Target, calpastatin from Prevotellaceae: MSKLDCLFGEDDGYIESIVNNRCSNLKRFLNAHEGAGRGVNEGDVVSSYEQALKEVKAGGKVTHWIWYIFPQMAGIKGTHSRPALFYGINGRLEAFQYINHPTLRKHLVEICEAVLDNKYSIYEIFGDDVIKVRSCILLFASVSGIPVFKQIKSKYRW

Starting nanobody (VHH): EVQLVESGGGVVQPGGSLRLSCAASGFTFSESNMYWYRQAAGIERELIAAIGYRGPTYYVDSVKGRFTISRDNSENTMYLQMNSLRAEDTGLYYCATNLGGRSDSEYDYWGQGTLVTVSS

Modelled complex:
Amino acid sequence: MSKLDCLFGEDDGYIESIVNNRCSNLKRFLNAHEGAGRGVNEGDVVSSYEQALKEVKAGGKVTHWIWYIFPQMAGIKGTHSRPALFYGINGRLEAFQYINHPTLRKHLVEICEAVLDNKYSIYEIFGDDVIKVRSCILLFASVSGIPVFKQIKSKYRW
Amino acid sequence: EVQLVESGGGVVQPGGSLRLSCAASGFTFSESNMYWYRQAAGIERELIAAIGYRGPTYYVDSVKGRFTISRDNSENTMYLQMNSLRAEDTGLYYCATNLGGRSDSEYDYWGQGTLVTVSS
Repeated sequence: MSKLDCLFGEDDGYIESIVNNRCSNLKRFLNAHEGAGRGVNEGDVVSSYEQALKEVKAGGKVTHWIWYIFPQMAGIKGTHSRPALFYGINGRLEAFQYINHPTLRKHLVEICEAVLDNKYSIYEIFGDDVIKVRSCILLFASVSGIPVFKQIKSKYRW
Repeated sequence: EVQLVESGGGVVQPGGSLRLSCAASGFTFSESNMYWYRQAAGIERELIAAIGYRGPTYYVDSVKGRFTISRDNSENTMYLQMNSLRAEDTGLYYCATNLGGRSDSEYDYWGQGTLVTVSS
């Protein structure tokens, strides 16, 4: 990834999103976890990590946060929505950086533990978004040795 | 096909109450998350409340403690009880759902809206 791909001054949301992903900007995730990220629709309230954890503990995802709480690899075939492009993990190096960031690691591990401790299954918690959760878990298991990812994979035979 | 029909809007004094209804058809209501959005004149729609199919709820800070979202799966109907209404609550209220089995944003469906006017 070239430094020139990271240097632009125009407010084109689509192009800006692609360039920011290429520059490995973890701040987009930190902002979203604090409730200051980009929403699904213009004008939507962005749910914080704390809100996402609360929903999972209560037995099911309700508001819109899957792309930045359970991020997956960018450029996966058939994944071209603006949130998927903006929050897509830009290669395995960014995945490694993500999971080694103290806050992002703590949040992903903590919410995965909440999934394991839940009386509802991962399919009941996430509904159709479970495919994104699976993609996220497989990615971060591939770049870390953190036990909760293996535990989820073993429980759901992924 | 999915249909969402809102009702119960009207004109009310500040401090008053209204109960909105959203009648749903064309999908499995009991397995769907449901949402209330509000749109004031000249601004974009904003999510104000949500209810999961298992019952967990969400409210934005500006309506917490005043609004209550609920659902009746036997009647395929969602409700919004609005108490202690303020002039800032004036707007068009929409129900919405994101069924279709894919992702958060992929299959959002909207009603036509019901107007709430809070005037002093």

The site centred on the target's G59–W67 stretch and the acidic residues E124 and D129. With each chain numbered sequentially, binder N33 and Y35 in CDR1 hydrogen-bonded to the target backbone at K61 and V62, respectively. CDR2 reached target Q51, A58, G59, T63, Y120 and E124, while D104 in CDR3 formed a salt bridge with target K61. Nothing was measured: all structures and outcomes here are computed predictions.

## Trial 1: R102K

Honestly, the R102K mutant looked like a wash in the prediction. The CDR3 arginine had only grazed target D128 and D129, whereas lysine lay against G127 and shared a backbone hydrogen bond with D129. Keeping the positive charge near these acids may explain the tie. The starting design remained the baseline.

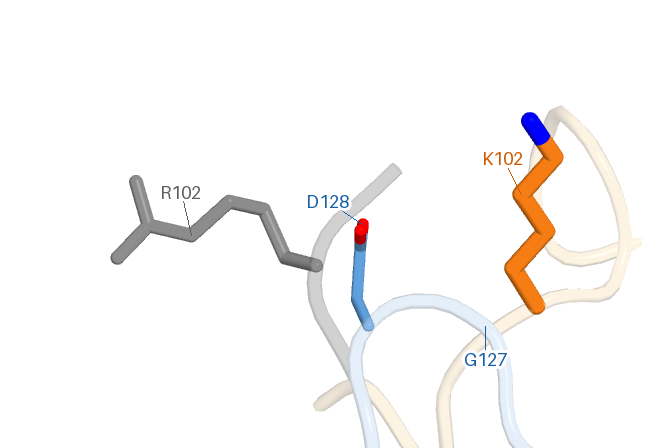
R102K near target G127 and D128, with the old side chain overlaid in gray, the new one in orange and the target in blue. Dashes in these pictures mark polar contacts in a single prediction; the description keeps to bonds found in a majority of the models.

## Trial 2: G52L

Taken on its own, G52L appeared to strongly disfavor predicted binding. This CDR2 glycine had sat just within reach of target V62, and with leucine the binder could not be placed reliably. There was probably no room for a bulky side chain, or the loop needed glycine's flexibility.

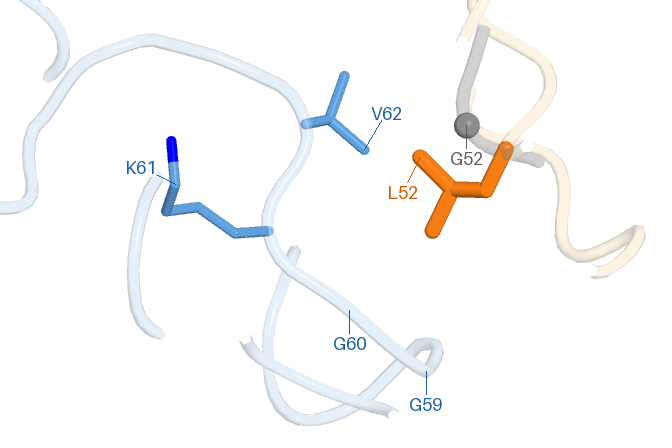
G52L beside target G59, G60, K61 and V62.

## Trial 3: R54G

Predicted affinity after R54G was sharply reduced. The CDR2 arginine had hydrogen-bonded to the backbone of target G59 and E124 and rested against Y120 and E124. The mutant had no dependable binding mode, plausibly because glycine cannot bridge those two segments.

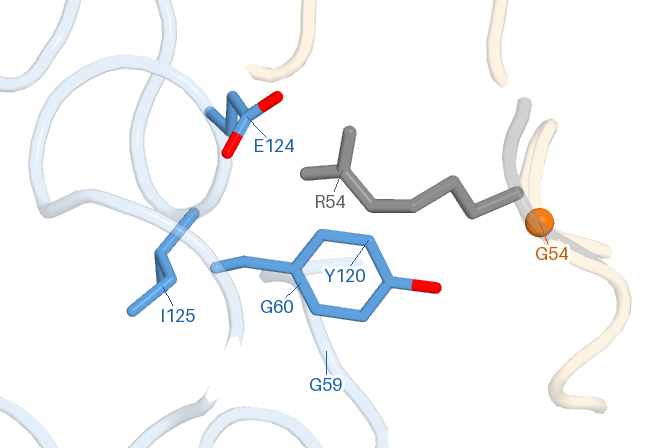
R54G with target G59, Y120 and E124.

## Trial 4: G101H

Modelled binding by the G101H variant surpassed that of the baseline. Like glycine, histidine in this CDR3 position only brushed target D128, so its own contacts did not explain the gain. Elsewhere, binder R54, T57 and Y58 added contacts with target G59, Q51 and V45, respectively, while some with target H64 and E124 disappeared. G101H was carried forward.

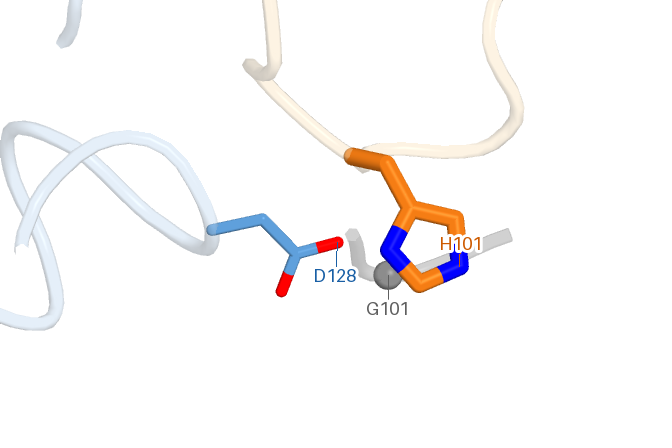
G101H near target D128, with the old binder laid onto the new pose.

## Trial 5: H101F

The H101F mutant looked like a step backward in the prediction. Neither ring made more than glancing contact with target D128, but binder R54 and T57 lost their newly gained contacts. Since histidine beat both glycine and phenylalanine, its polar ring may have suited the acidic surroundings in a way that bulk alone did not.

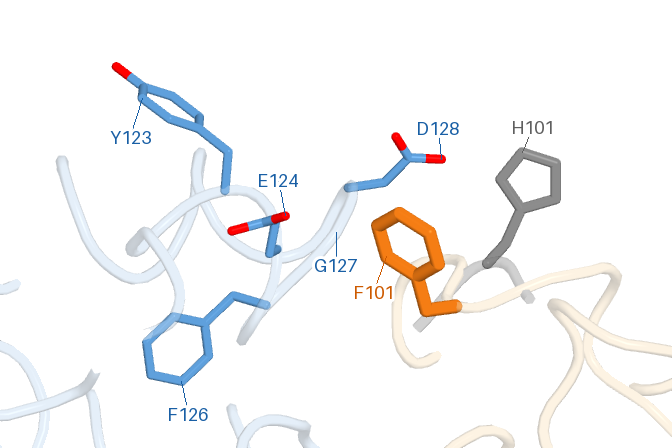
H101F near target E124, F126, G127 and D128.

## Trial 6: S105E

On its own, S105E appeared to strongly favor computed binding. The CDR3 serine had scarcely reached target W67 and K132. Glutamate hydrogen-bonded to target W67 and S81 and formed a salt bridge with K132, suggesting that its added length and negative charge both helped. S105E joined G101H in the baseline.

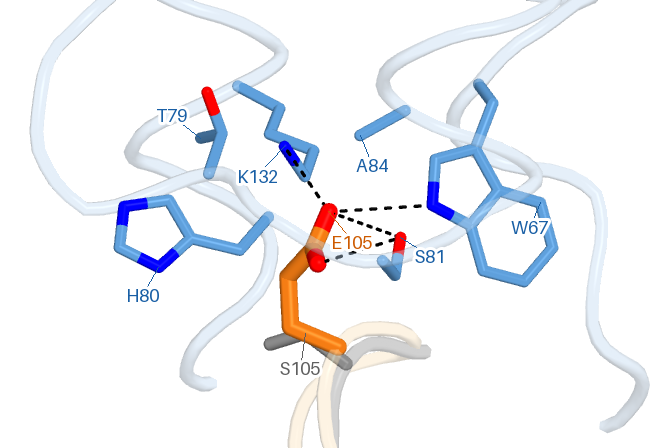
S105E among target W67, S81 and K132.

## Trial 7: S103N

Expected affinity after S103N was reduced. In CDR3, serine had nestled against target D128 and D129. Asparagine kept the D128 contact and traded the other for a hydrogen bond to target K132. Binder R102 also gained contacts, but R54 and P56 lost packing against target G59 and E55, so the cost may have fallen on CDR2.

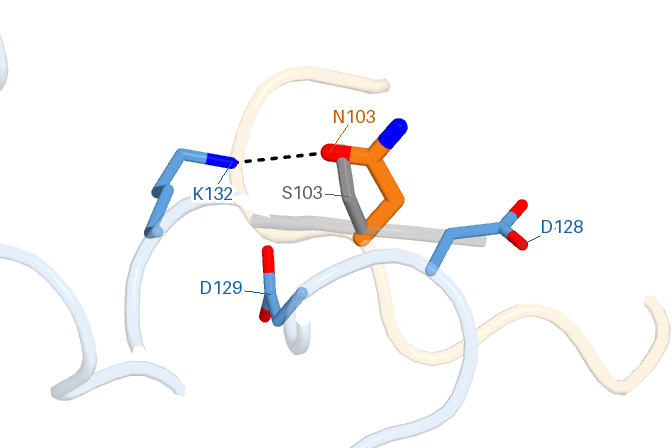
S103N beside target D128, D129 and K132.

## Trial 8: R54L and D104H

Predicted binding by the R54L/D104H variant trailed far behind that of the baseline, and no reliable complex emerged. Binder R54 had held target G59 and Y120, while D104 had paired with target K61 and hydrogen-bonded along H64–I66. Leucine lacks arginine's side-chain donors and histidine lacks aspartate's negative charge, so either mutation, or both, could have been responsible.

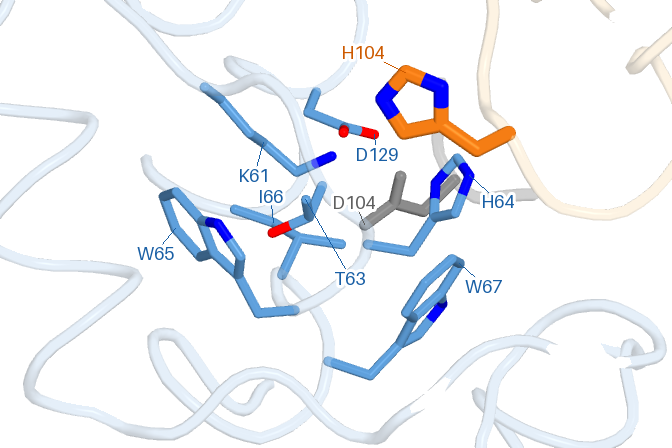
D104H among target K61, H64, W67 and D129.

## Trial 9: N33I

Frankly, the N33I mutant looked like a large step backward for predicted binding. The CDR1 asparagine had hydrogen-bonded to the backbone of target K61 and leaned on V62. Isoleucine's branched, nonpolar side chain cannot make that bond, which may be why the binder's placement became uncertain.

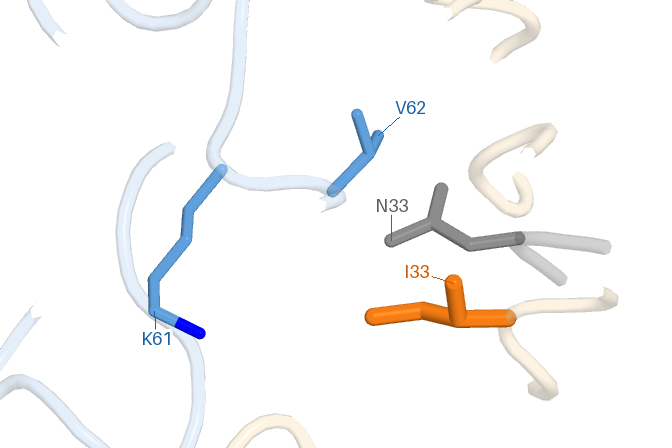
N33I beside target K61 and V62.

## Trial 10: R54M and E105D

Taken together, R54M and E105D appeared to disfavor modelled binding. Methionine still touched target Y120 but lost arginine's hold on G59, and binder P56 and T57 lost contacts too. Aspartate preserved glutamate's bonds to target W67, S81 and K132. That pattern pointed toward CDR2, although neither mutation was tried alone.

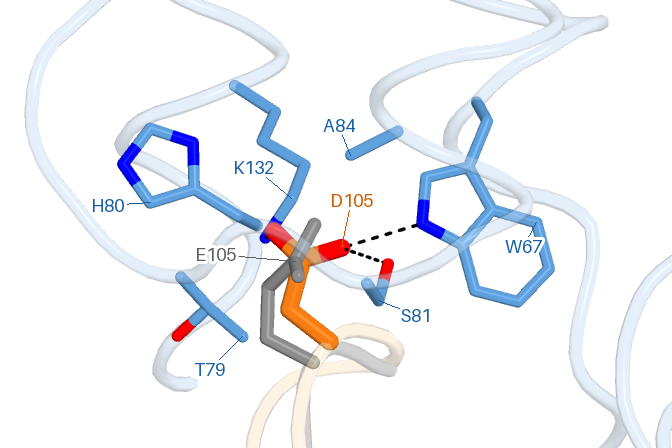
E105D among target W67, S81 and K132.

## Trial 11: R102S

Computed affinity after R102S was reduced. Both residues sat at the fringe of the interface near target D128, though binder S103 and E44 lost packing against target D129 and E42. Because lysine had been tolerated here earlier, a positive charge near the acidic patch probably helped even without close contact.

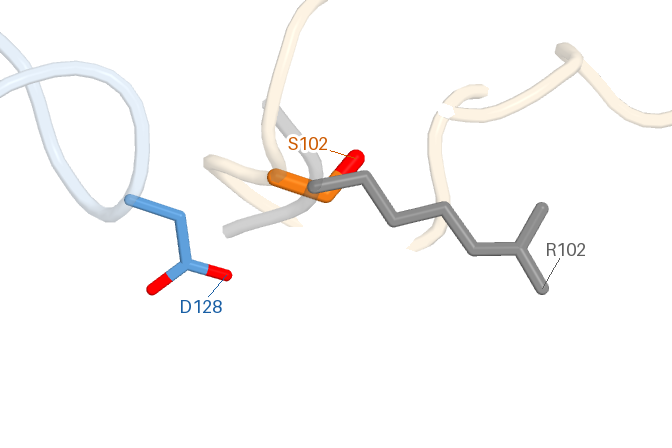
R102S near target D128.

## Trial 12: P56L and E105P

Predicted binding by the P56L/E105P variant surpassed that of the baseline. In CDR2, leucine kept proline's contacts with target E55 and V62 but not A58. In CDR3, the new proline gave up glutamate's bonds to target W67, S81 and K132 and settled against N41.

The binder shifted: its N98, G100 and H101 gained hydrogen bonds to target H64, D128 and K61, respectively, while CDR1 lost some packing. Binder S103 now bonded to target K61 and H64, and D104 paired with target K132. Proline may have stiffened CDR3 in a useful shape, but the credit could not be divided. Both mutations were carried forward.

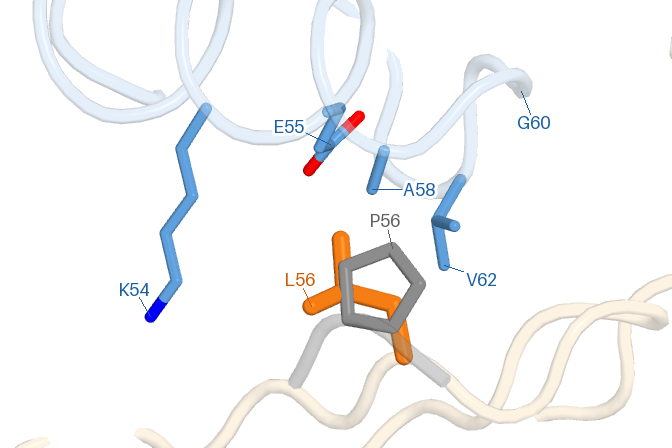
P56L beside target E55, A58 and V62.

## Trial 13: S103K and D104S

Honestly, the S103K/D104S mutant looked like a major step backward in the prediction. Binder S103 had hydrogen-bonded to target N41, K61, H64 and D129, whereas lysine merely skimmed D128. Serine at 104 lost the salt bridge to target K132. The binder moved again, and its framework residues Y37 and L47 lost contacts with target G43–V45. Either mutation could have driven this.

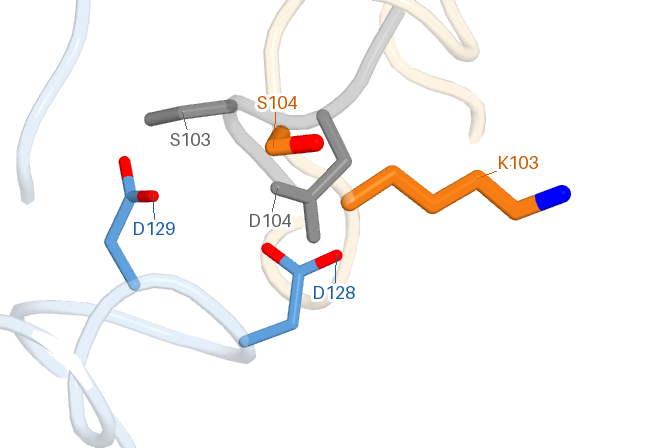
S103K and D104S near target D128 and D129, with the old binder laid onto the new pose.

## Trial 14: S103L

Taken on its own, S103L appeared to strongly disfavor predicted binding. Leucine pressed against target K61, F126 and D129 but made none of serine's hydrogen bonds, and binder Y37, N98 and G100 lost bonds as well. Along with the asparagine and lysine variants, this suggested that the position needed to be both small and polar.

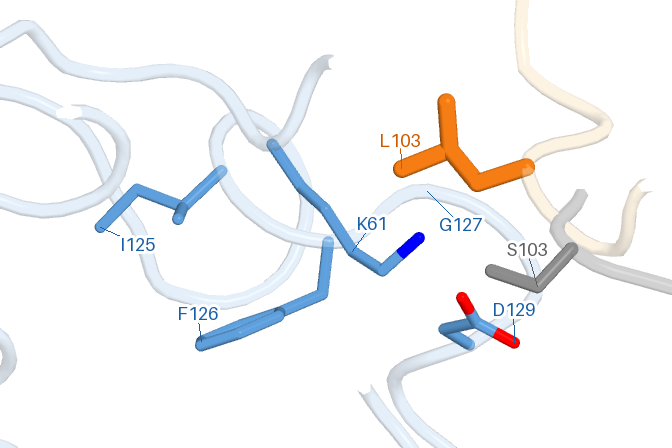
S103L among target K61, F126 and D129.

## Trial 15: D104E

Predicted affinity after D104E was greatly reduced. Both acids formed a salt bridge with target K132 and sat near the like-charged D129, so direct contacts did not explain the drop. Binder N98 and H101 lost hydrogen bonds to target H64 and K61, suggesting that the extra methylene disturbed the fit of CDR3.

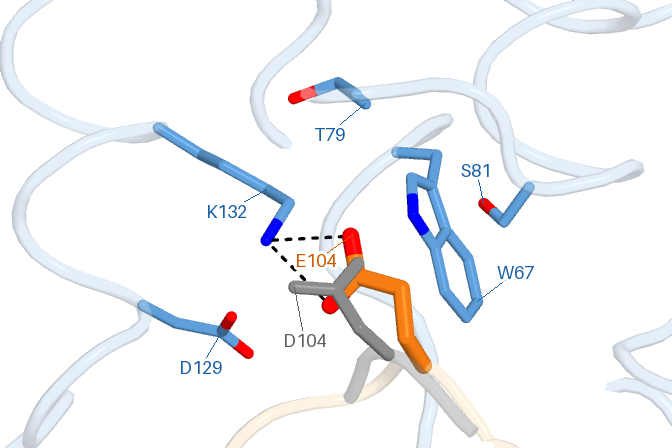
D104E near target W67, D129 and K132.

## What the predictions favored

The best design carried P56L, G101H and E105P, had a confidently modelled interface, and was predicted to bind far better than the start.

Final nanobody: EVQLVESGGGVVQPGGSLRLSCAASGFTFSESNMYWYRQAAGIERELIAAIGYRGLTYYVDSVKGRFTISRDNSENTMYLQMNSLRAEDTGLYYCATNLGHRSDPEYDYWGQGTLVTVSS

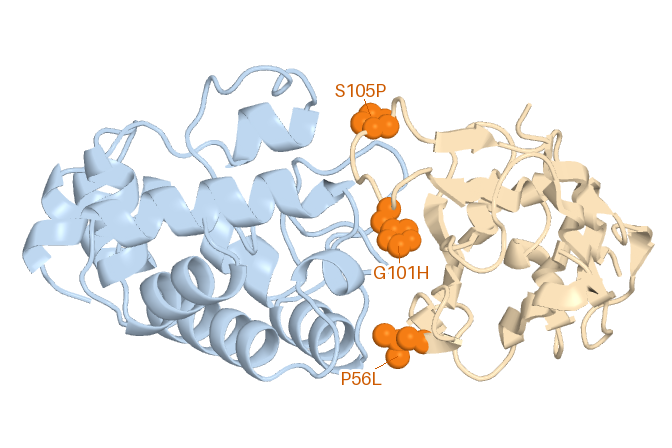
The whole final complex, with the target pale blue, the binder pale orange and the P56L, G101H and E105P side chains as orange spheres.

The predictions favored hydrogen bonds to the backbone of the target's G59–V62 loop, supplied by binder N33, Y35 and R54, with glycine retained at 52. Binder L56 and Y58 added packing against that region and the preceding helix, and framework Y37 and L47 reached target G43–V45.

In CDR3, they favored histidine at 101, a positive residue at 102, a small hydrogen-bonding serine at 103 and the short acid aspartate at 104. Position 105 depended on context, with glutamate serving in the earlier pose and proline, alongside L56, in the later one. Both arrangements gave target K132 an acidic partner.

They argued against bulk at binder positions 52 and 103, a longer acid at 104, and nonpolar replacements for N33, R54 or H101.